Tuning a minibinder against a Brachyspira protein

The target is a large polyvalent protein-associated domain-containing protein from Brachyspira: MPNFTKSFLKKQGLEDKPILLKKNIIDRNKQQHPDITKEQAIRILGNSLYNTEAVLKGKSKRPDYYNLITRIDDKHNDLVTVELSNEKDNYEIVHFFVIRNTTRKKYERDNDELKK

The starting minibinder has 89 residues: SRRERERARIEAARDRIDDRISEVESLMKAPAPPAFDDAWGRFEGVDYRLDRAREAGGDEARARRLEREFERAARRLERVLDAIREAAQ

In silico complex, binder last:
Amino acid sequence: MPNFTKSFLKKQGLEDKPILLKKNIIDRNKQQHPDITKEQAIRILGNSLYNTEAVLKGKSKRPDYYNLITRIDDKHNDLVTVELSNEKDNYEIVHFFVIRNTTRKKYERDNDELKK
Amino acid sequence: SRRERERARIEAARDRIDDRISEVESLMKAPAPPAFDDAWGRFEGVDYRLDRAREAGGDEARARRLEREFERAARRLERVLDAIREAAQ
């Protein structure tokens, strides 16, 4: 069941808009993970968005940024950062990384978890 | 042993960098500087590849190259973090 749904967007006061993945984000991911193809990275990203486990809201001066975290194995998680701005026609993937469980725990400690 | 000390250094760097990123993100205005996303992504990518190499085992030379790359990526990221904190004063 997708965690990032119309219901979630509505609860946050957000419109239902497409989420863009720009080429430079894909290129950056390939540089970080030369062992996987761009097609594999896109599939992993899509699966993470569909199966998001935790949605975290940072206390930064970037109010439109949301952190989506999904476990991928015993030690690692995908972190997808999205900009969900009502000022733009589309939402946008800012970056996505593979992070360790210890990094995830610090994110959960330091950010507000939103109800899904 | 030397390998144990090296692993301890890497774990300490990981922990320190995670805390520093959390701190710096609380200071940032949107959008984040491209240099921050680039340095962070490089560090996380190398960190992941190092973990995978150690899990696979059997190629000590590759693991050592990745350890050196990790240290370089960590230093670059920390310099960027320093610059952002300084600019936020």

The site is rich in positive charge. Binder helix 1 runs past target Thr103, Lys106, Tyr107, Arg109 and Asp110, and the following loop lies by target Lys61 and Arg62. Binder helix 2 covers strands bearing target His76, His95, Phe97 and Arg100. All structures and outcomes here are model predictions, so experiments might show something different.

Step 1. The mutation is asparagine in place of Asp51, a helix 2 residue that hydrogen-bonds to target His76. This variant is predicted to lose a great deal of affinity. It yields no trustworthy bound arrangement, so there are no new contacts to read. Asparagine keeps the shape but drops the charge, suggesting that an acid matters here.

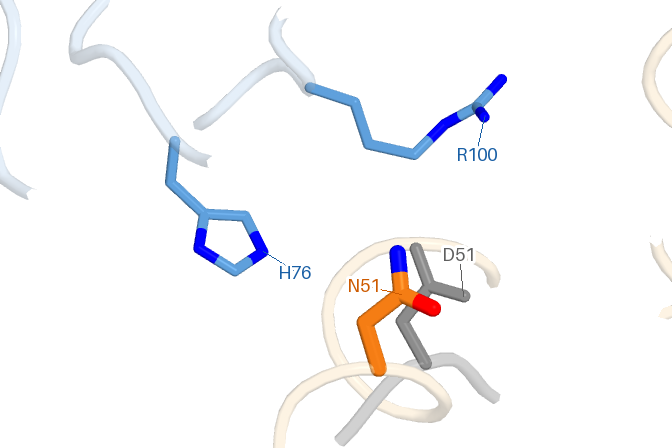
Asparagine in place of Asp51 near target His76 and Arg100, with the old side chain gray, the new one orange and target residues blue. Dashes in these pictures mark polar contacts in a single prediction; the discussion ignores those that don't recur across predictions.

Step 2. Tyrosine goes in place of Ser22, which hydrogen-bonds to target Asp110 from helix 1. In the model, this renders the binder less sticky. The tyrosine lies against Asp110 and bonds to its backbone, so contact survives, but a small polar group may fit better.

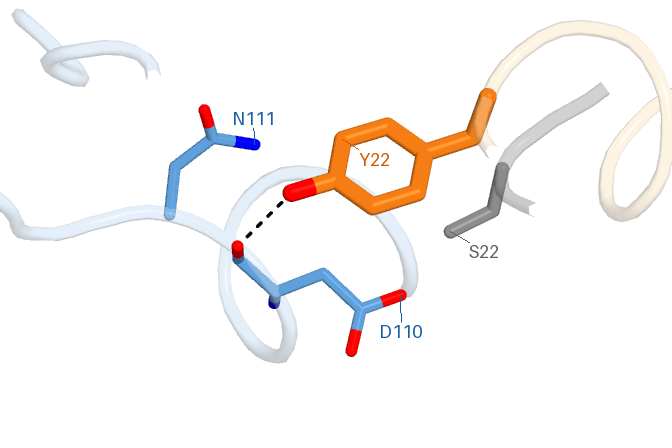
Tyrosine in place of Ser22, with target Asp110 and Asn111.

Step 3. Helix 2 takes asparagine in place of Glu44, which rests on target Phe97, and aspartate in place of Glu55, which forms a salt bridge with target Lys75. The pair is expected to leave the binder holding more tightly, and this becomes the running best. Both contacts persist, and binder Glu25 now meets target Lys59. Removing a charge beside an aromatic ring may help, though neither mutation is tested alone.

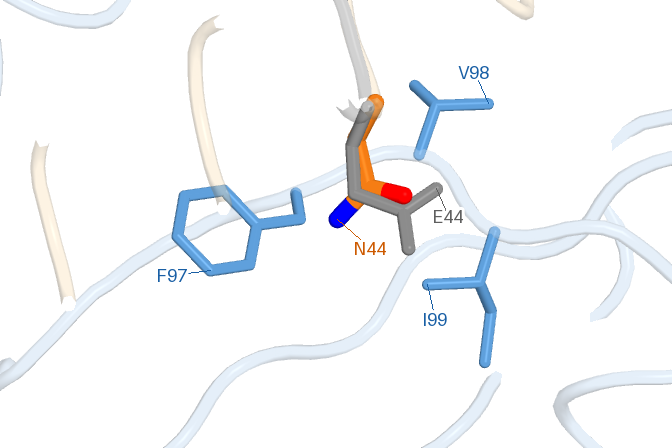
Asparagine in place of Glu44, with target Phe97, Val98 and Ile99.

Step 4. Glutamine goes in place of Ser26, which grazes target Lys59 and Lys61, and leucine in place of Asp51, which now engages both target His76 and Arg100. The prediction is a looser binder than the running best. Gln26 bonds to target Asn111 and the Lys59 backbone, while Leu51 rests against target Lys75, His76 and Arg100 without the acid's hydrogen bond or salt bridge. That loss is a plausible cause, consistent with step 1.

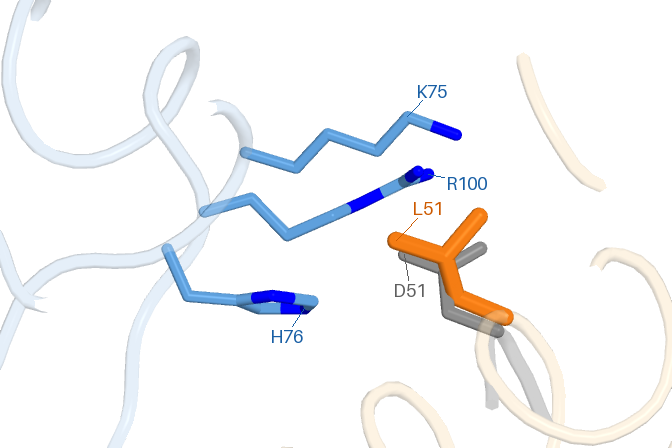
Leucine in place of Asp51, with target Lys75, His76 and Arg100.

Step 5. Leucines go in place of Asp18, which hydrogen-bonds to target Thr103 and touches Lys106, and of binder Lys29, which leans on target Lys61. The model suggests little change in affinity, so the running best stays. Leu18 touches Lys106, and Leu29 hardly reaches Lys61. New bonds from binder Arg14 to target Thr102 and Thr103 may offset those lost by binder Asp15 and Asp18.

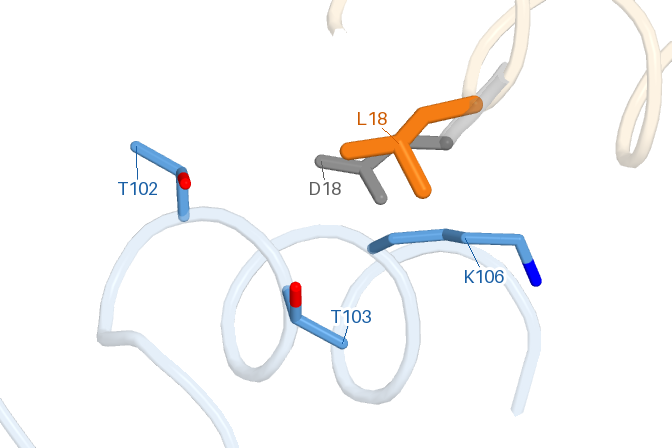
Leucine in place of Asp18 in the double mutant, with target Thr102, Thr103 and Lys106.

Step 6. Leucine in place of Asp18 now comes alone, at the same spot against target Thr103 and Lys106. Carrying it, the binder is predicted to attach about as firmly, and it is not kept. Leucine touches both residues, and binder Arg14 again bonds to the target threonines. This acid seems replaceable, perhaps because its neighbour compensates.

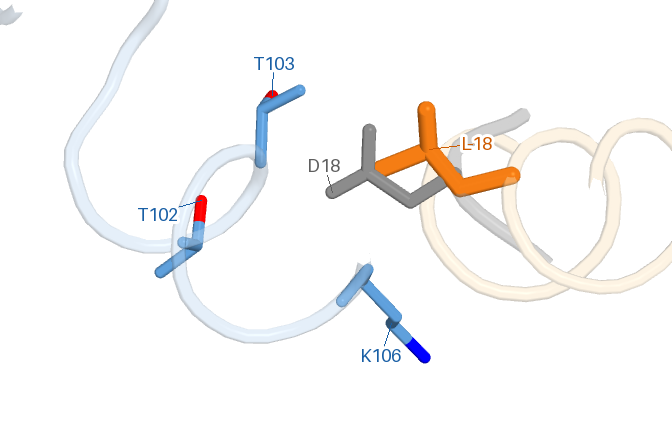
Leucine in place of Asp18 alone, with target Thr102, Thr103 and Lys106.

Step 7. Serine goes in place of Asp18, the partner of target Thr103 and Lys106, and valine in place of Ile21, which only brushes target Tyr107. The variant is predicted to lose affinity. Ser18 touches Thr103 and bonds to Lys106, Val21 stays marginal, and binder Trp40 slips off target His95. Shrinking two neighbouring side chains may loosen the fit, but their effects cannot be separated.

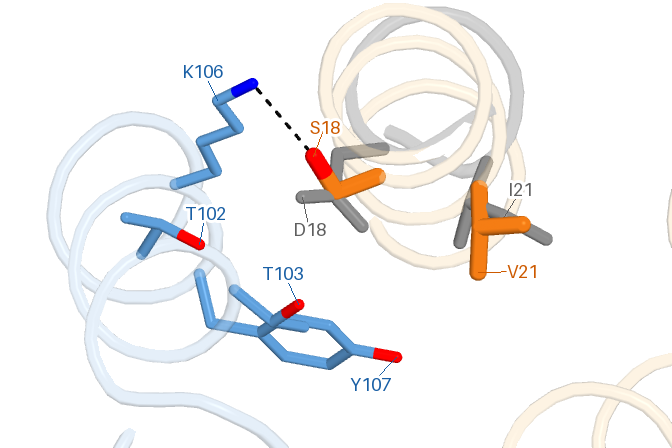
Serine in place of Asp18 and valine in place of Ile21, with target Thr102, Thr103, Lys106 and Tyr107.

Step 8. Glutamate goes in place of Asp37, which hydrogen-bonds to target His95 from helix 2. This makes the modelled binder stickier, and it joins the step 3 mutations in the running best. Glu37 keeps the bond and also lies against His95, although binder Trp40 leaves target Tyr107. The extra methylene probably gives better reach with the same charge.

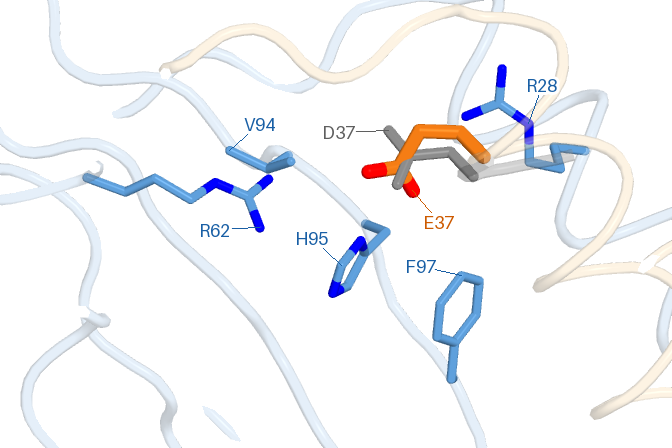
Glutamate in place of Asp37, with target Arg28, Arg62, Val94, His95 and Phe97.

Step 9. Methionine goes in place of Ser22, now bonded to target Lys59 and Asp110, and glutamine in place of Glu37, the partner of target His95. Together they are expected to leave the binder holding less tightly. Met22 settles on target Lys106 and Tyr107, and Gln37 turns to target Arg28. Both positions give up their earlier hydrogen bonds, and either could be responsible.

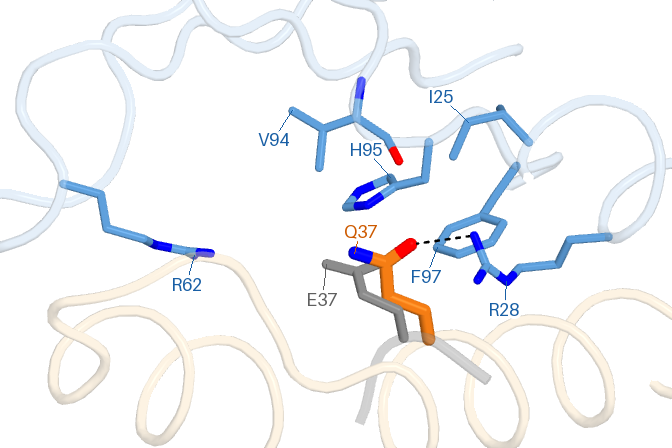
Glutamine in place of Glu37, with target residues including Arg28 and His95.

Step 10. Methionine goes in place of Glu25, a helix 1 residue that touches target Lys59, pairs with Arg62 and hydrogen-bonds to Tyr107. The computed result is a far looser binder than the running best. Met25 lies against Arg62 and bonds to it through the binder backbone, but the salt bridge and tyrosine bond vanish. This basic patch appears to need a carboxylate.

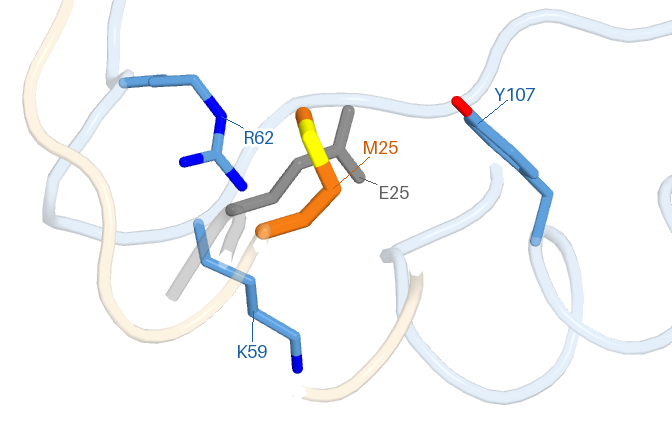
Methionine in place of Glu25, with target Lys59, Arg62 and Tyr107.

Step 11. Glutamates go in place of Arg14, which sits against the like-charged target Arg100, and of binder Ala30, a loop residue resting on target Tyr65. The model flags a large affinity loss. Glu14 gains a salt bridge to Arg100, but Glu30 moves to target Arg62 and binder Ser22 loses its hydrogen bonds. Disturbance around the loop may outweigh the new pairing, though either mutation could contribute.

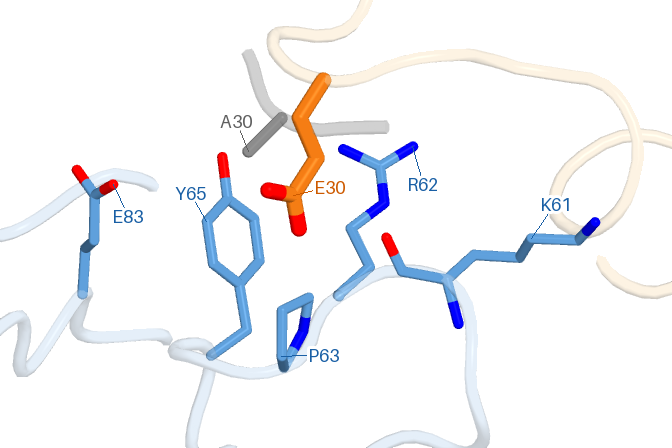
Glutamate in place of Ala30, with target residues including Arg62, Tyr65 and Glu83.

Step 12. Leucine goes in place of Arg14, the helix 1 neighbour of target Arg100. With it, the binder is predicted to attach with roughly equal firmness, and the running best stands. Leucine still touches Arg100, and binder Asp51 gains a salt bridge to target Lys75. The apparent repulsion between the arginines probably costs little.

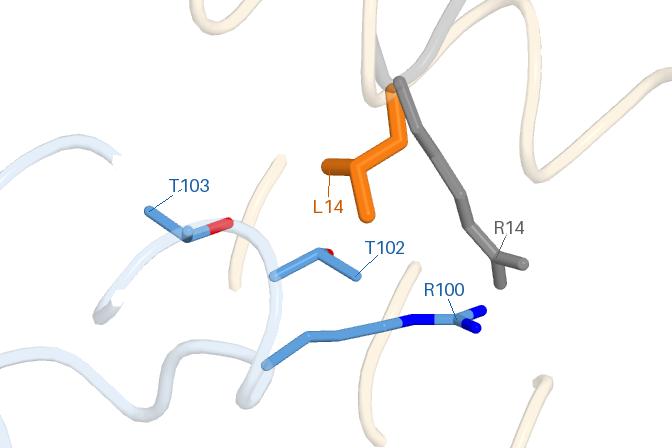
Leucine in place of Arg14, with target Arg100, Thr102 and Thr103.

Step 13. Asparagine goes in place of Met28, a loop residue skimming target Lys61 and Arg62, and leucine in place of Asp38, which pairs with target Arg28. The variant is expected to lose much of its affinity. Neither new side chain makes substantial contact, and binder Glu25 loses its salt bridge to Arg62. Losing charge pairs on both helices is a likely explanation.

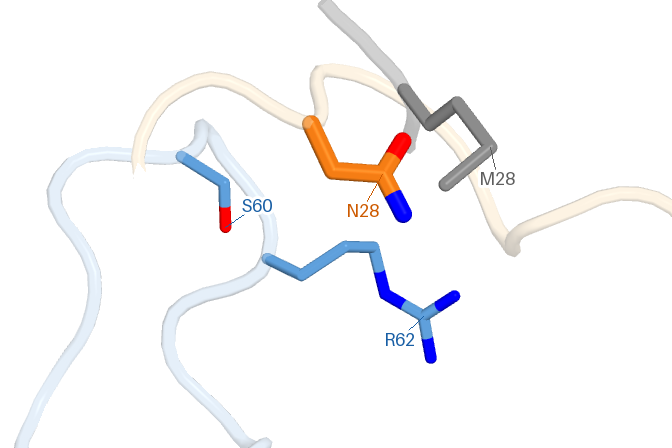
Asparagine in place of Met28, with target Ser60 and Arg62.

Step 14. Glutamate goes in place of Pro31, which just reaches target Tyr65, and leucine in place of Trp40, which covers target His95 and Phe97. These render the modelled binder far less sticky. Leu40 retains only Phe97, and Glu31 scarcely meets target Arg62. The cause could be the smaller nonpolar surface, a floppier loop without proline, or both.

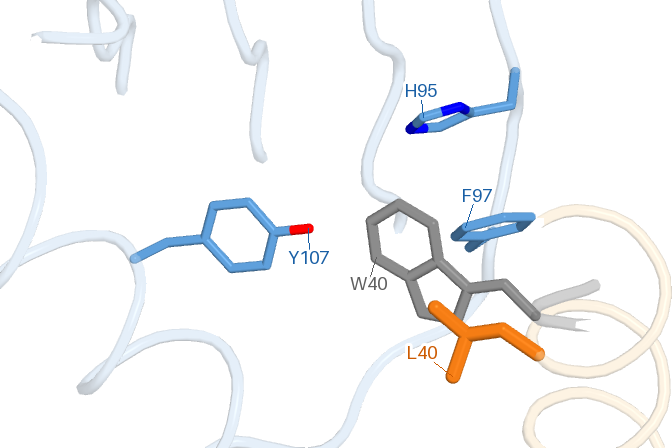
Leucine in place of Trp40, with target His95, Phe97 and Tyr107.

Step 15. Leucine goes in place of Glu25, the partner of target Lys59, Arg62 and Tyr107, and glutamate in place of Lys29, now only grazing target Lys61 and Arg62. The prediction leaves the binder holding far less tightly. Glu29 rests on Lys61, while Leu25 merely brushes Tyr107. As in step 10, the missing carboxylate at position 25 is the likely problem.

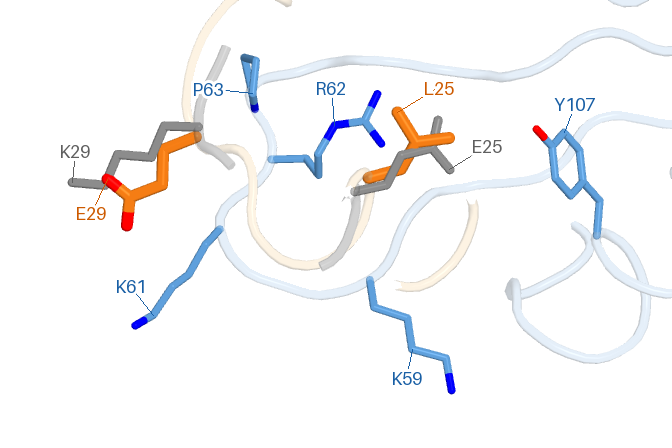
Leucine in place of Glu25 and glutamate in place of Lys29, with target Lys59, Lys61, Arg62, Pro63 and Tyr107.

Step 16. Tyrosine goes in place of Asp19, which forms salt bridges with target Lys106 and Arg109, and valine in place of Asn44, which rests on target Phe97. The binder is computed to be far looser than the running best. Val44 still touches Phe97, but Tyr19 finds no stable partner and binder Asp15 lets go of Lys106. Unravelling this charge network may explain the drop, though valine is also a poor helix former.

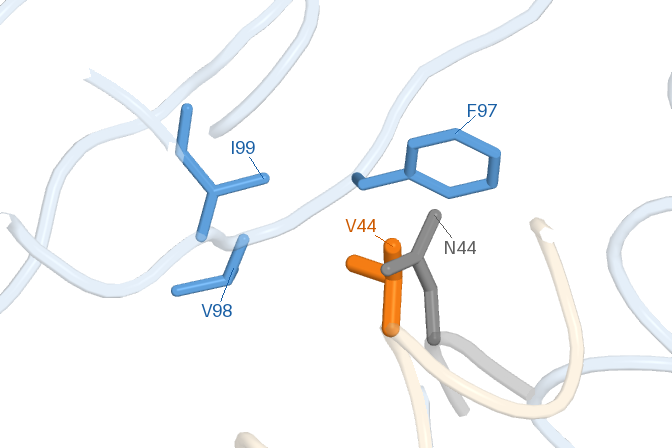
Valine in place of Asn44, with target Phe97, Val98 and Ile99.

The best design overall comes from step 8, with glutamate in place of Asp37, asparagine in place of Glu44 and aspartate in place of Glu55. It is predicted to bind far better than the start, with a confidently modelled interface.

Its sequence is: SRRERERARIEAARDRIDDRISEVESLMKAPAPPAFEDAWGRFNGVDYRLDRARDAGGDEARARRLEREFERAARRLERVLDAIREAAQ

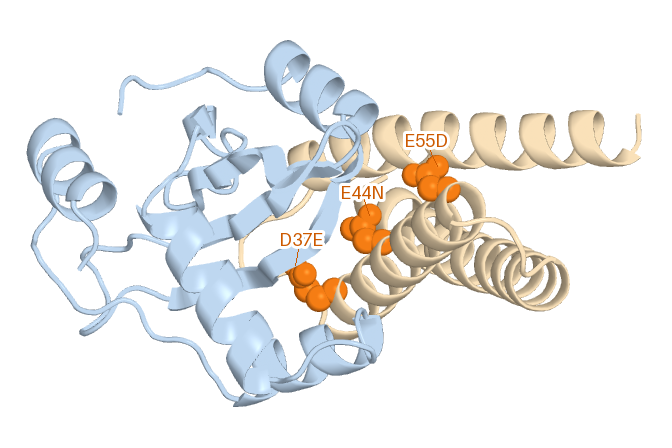
The final complex, with the target pale blue, the binder pale orange and side chains that differ from the start as orange spheres.

The predictions favor a binder that meets this basic surface with well-placed acids. The clearest cases are binder Glu25, by target Arg62 and Tyr107, and binder Asp51, by target His76. Paired mutations also point to binder Asp19 and Asp38. At position 37, glutamate suits target His95 better than aspartate does.

Alongside those acids, the favored design keeps a large aromatic at position 40 over target His95 and Phe97, and a small hydrogen-bonding serine at 22. Neutral Asn44 and acidic Asp55 are supported as a pair, while positions 14 and 18 each tolerate leucine. The predictions argue against neutralizing the key acids, putting bulk at 22, or accepting a new contact at the expense of established ones.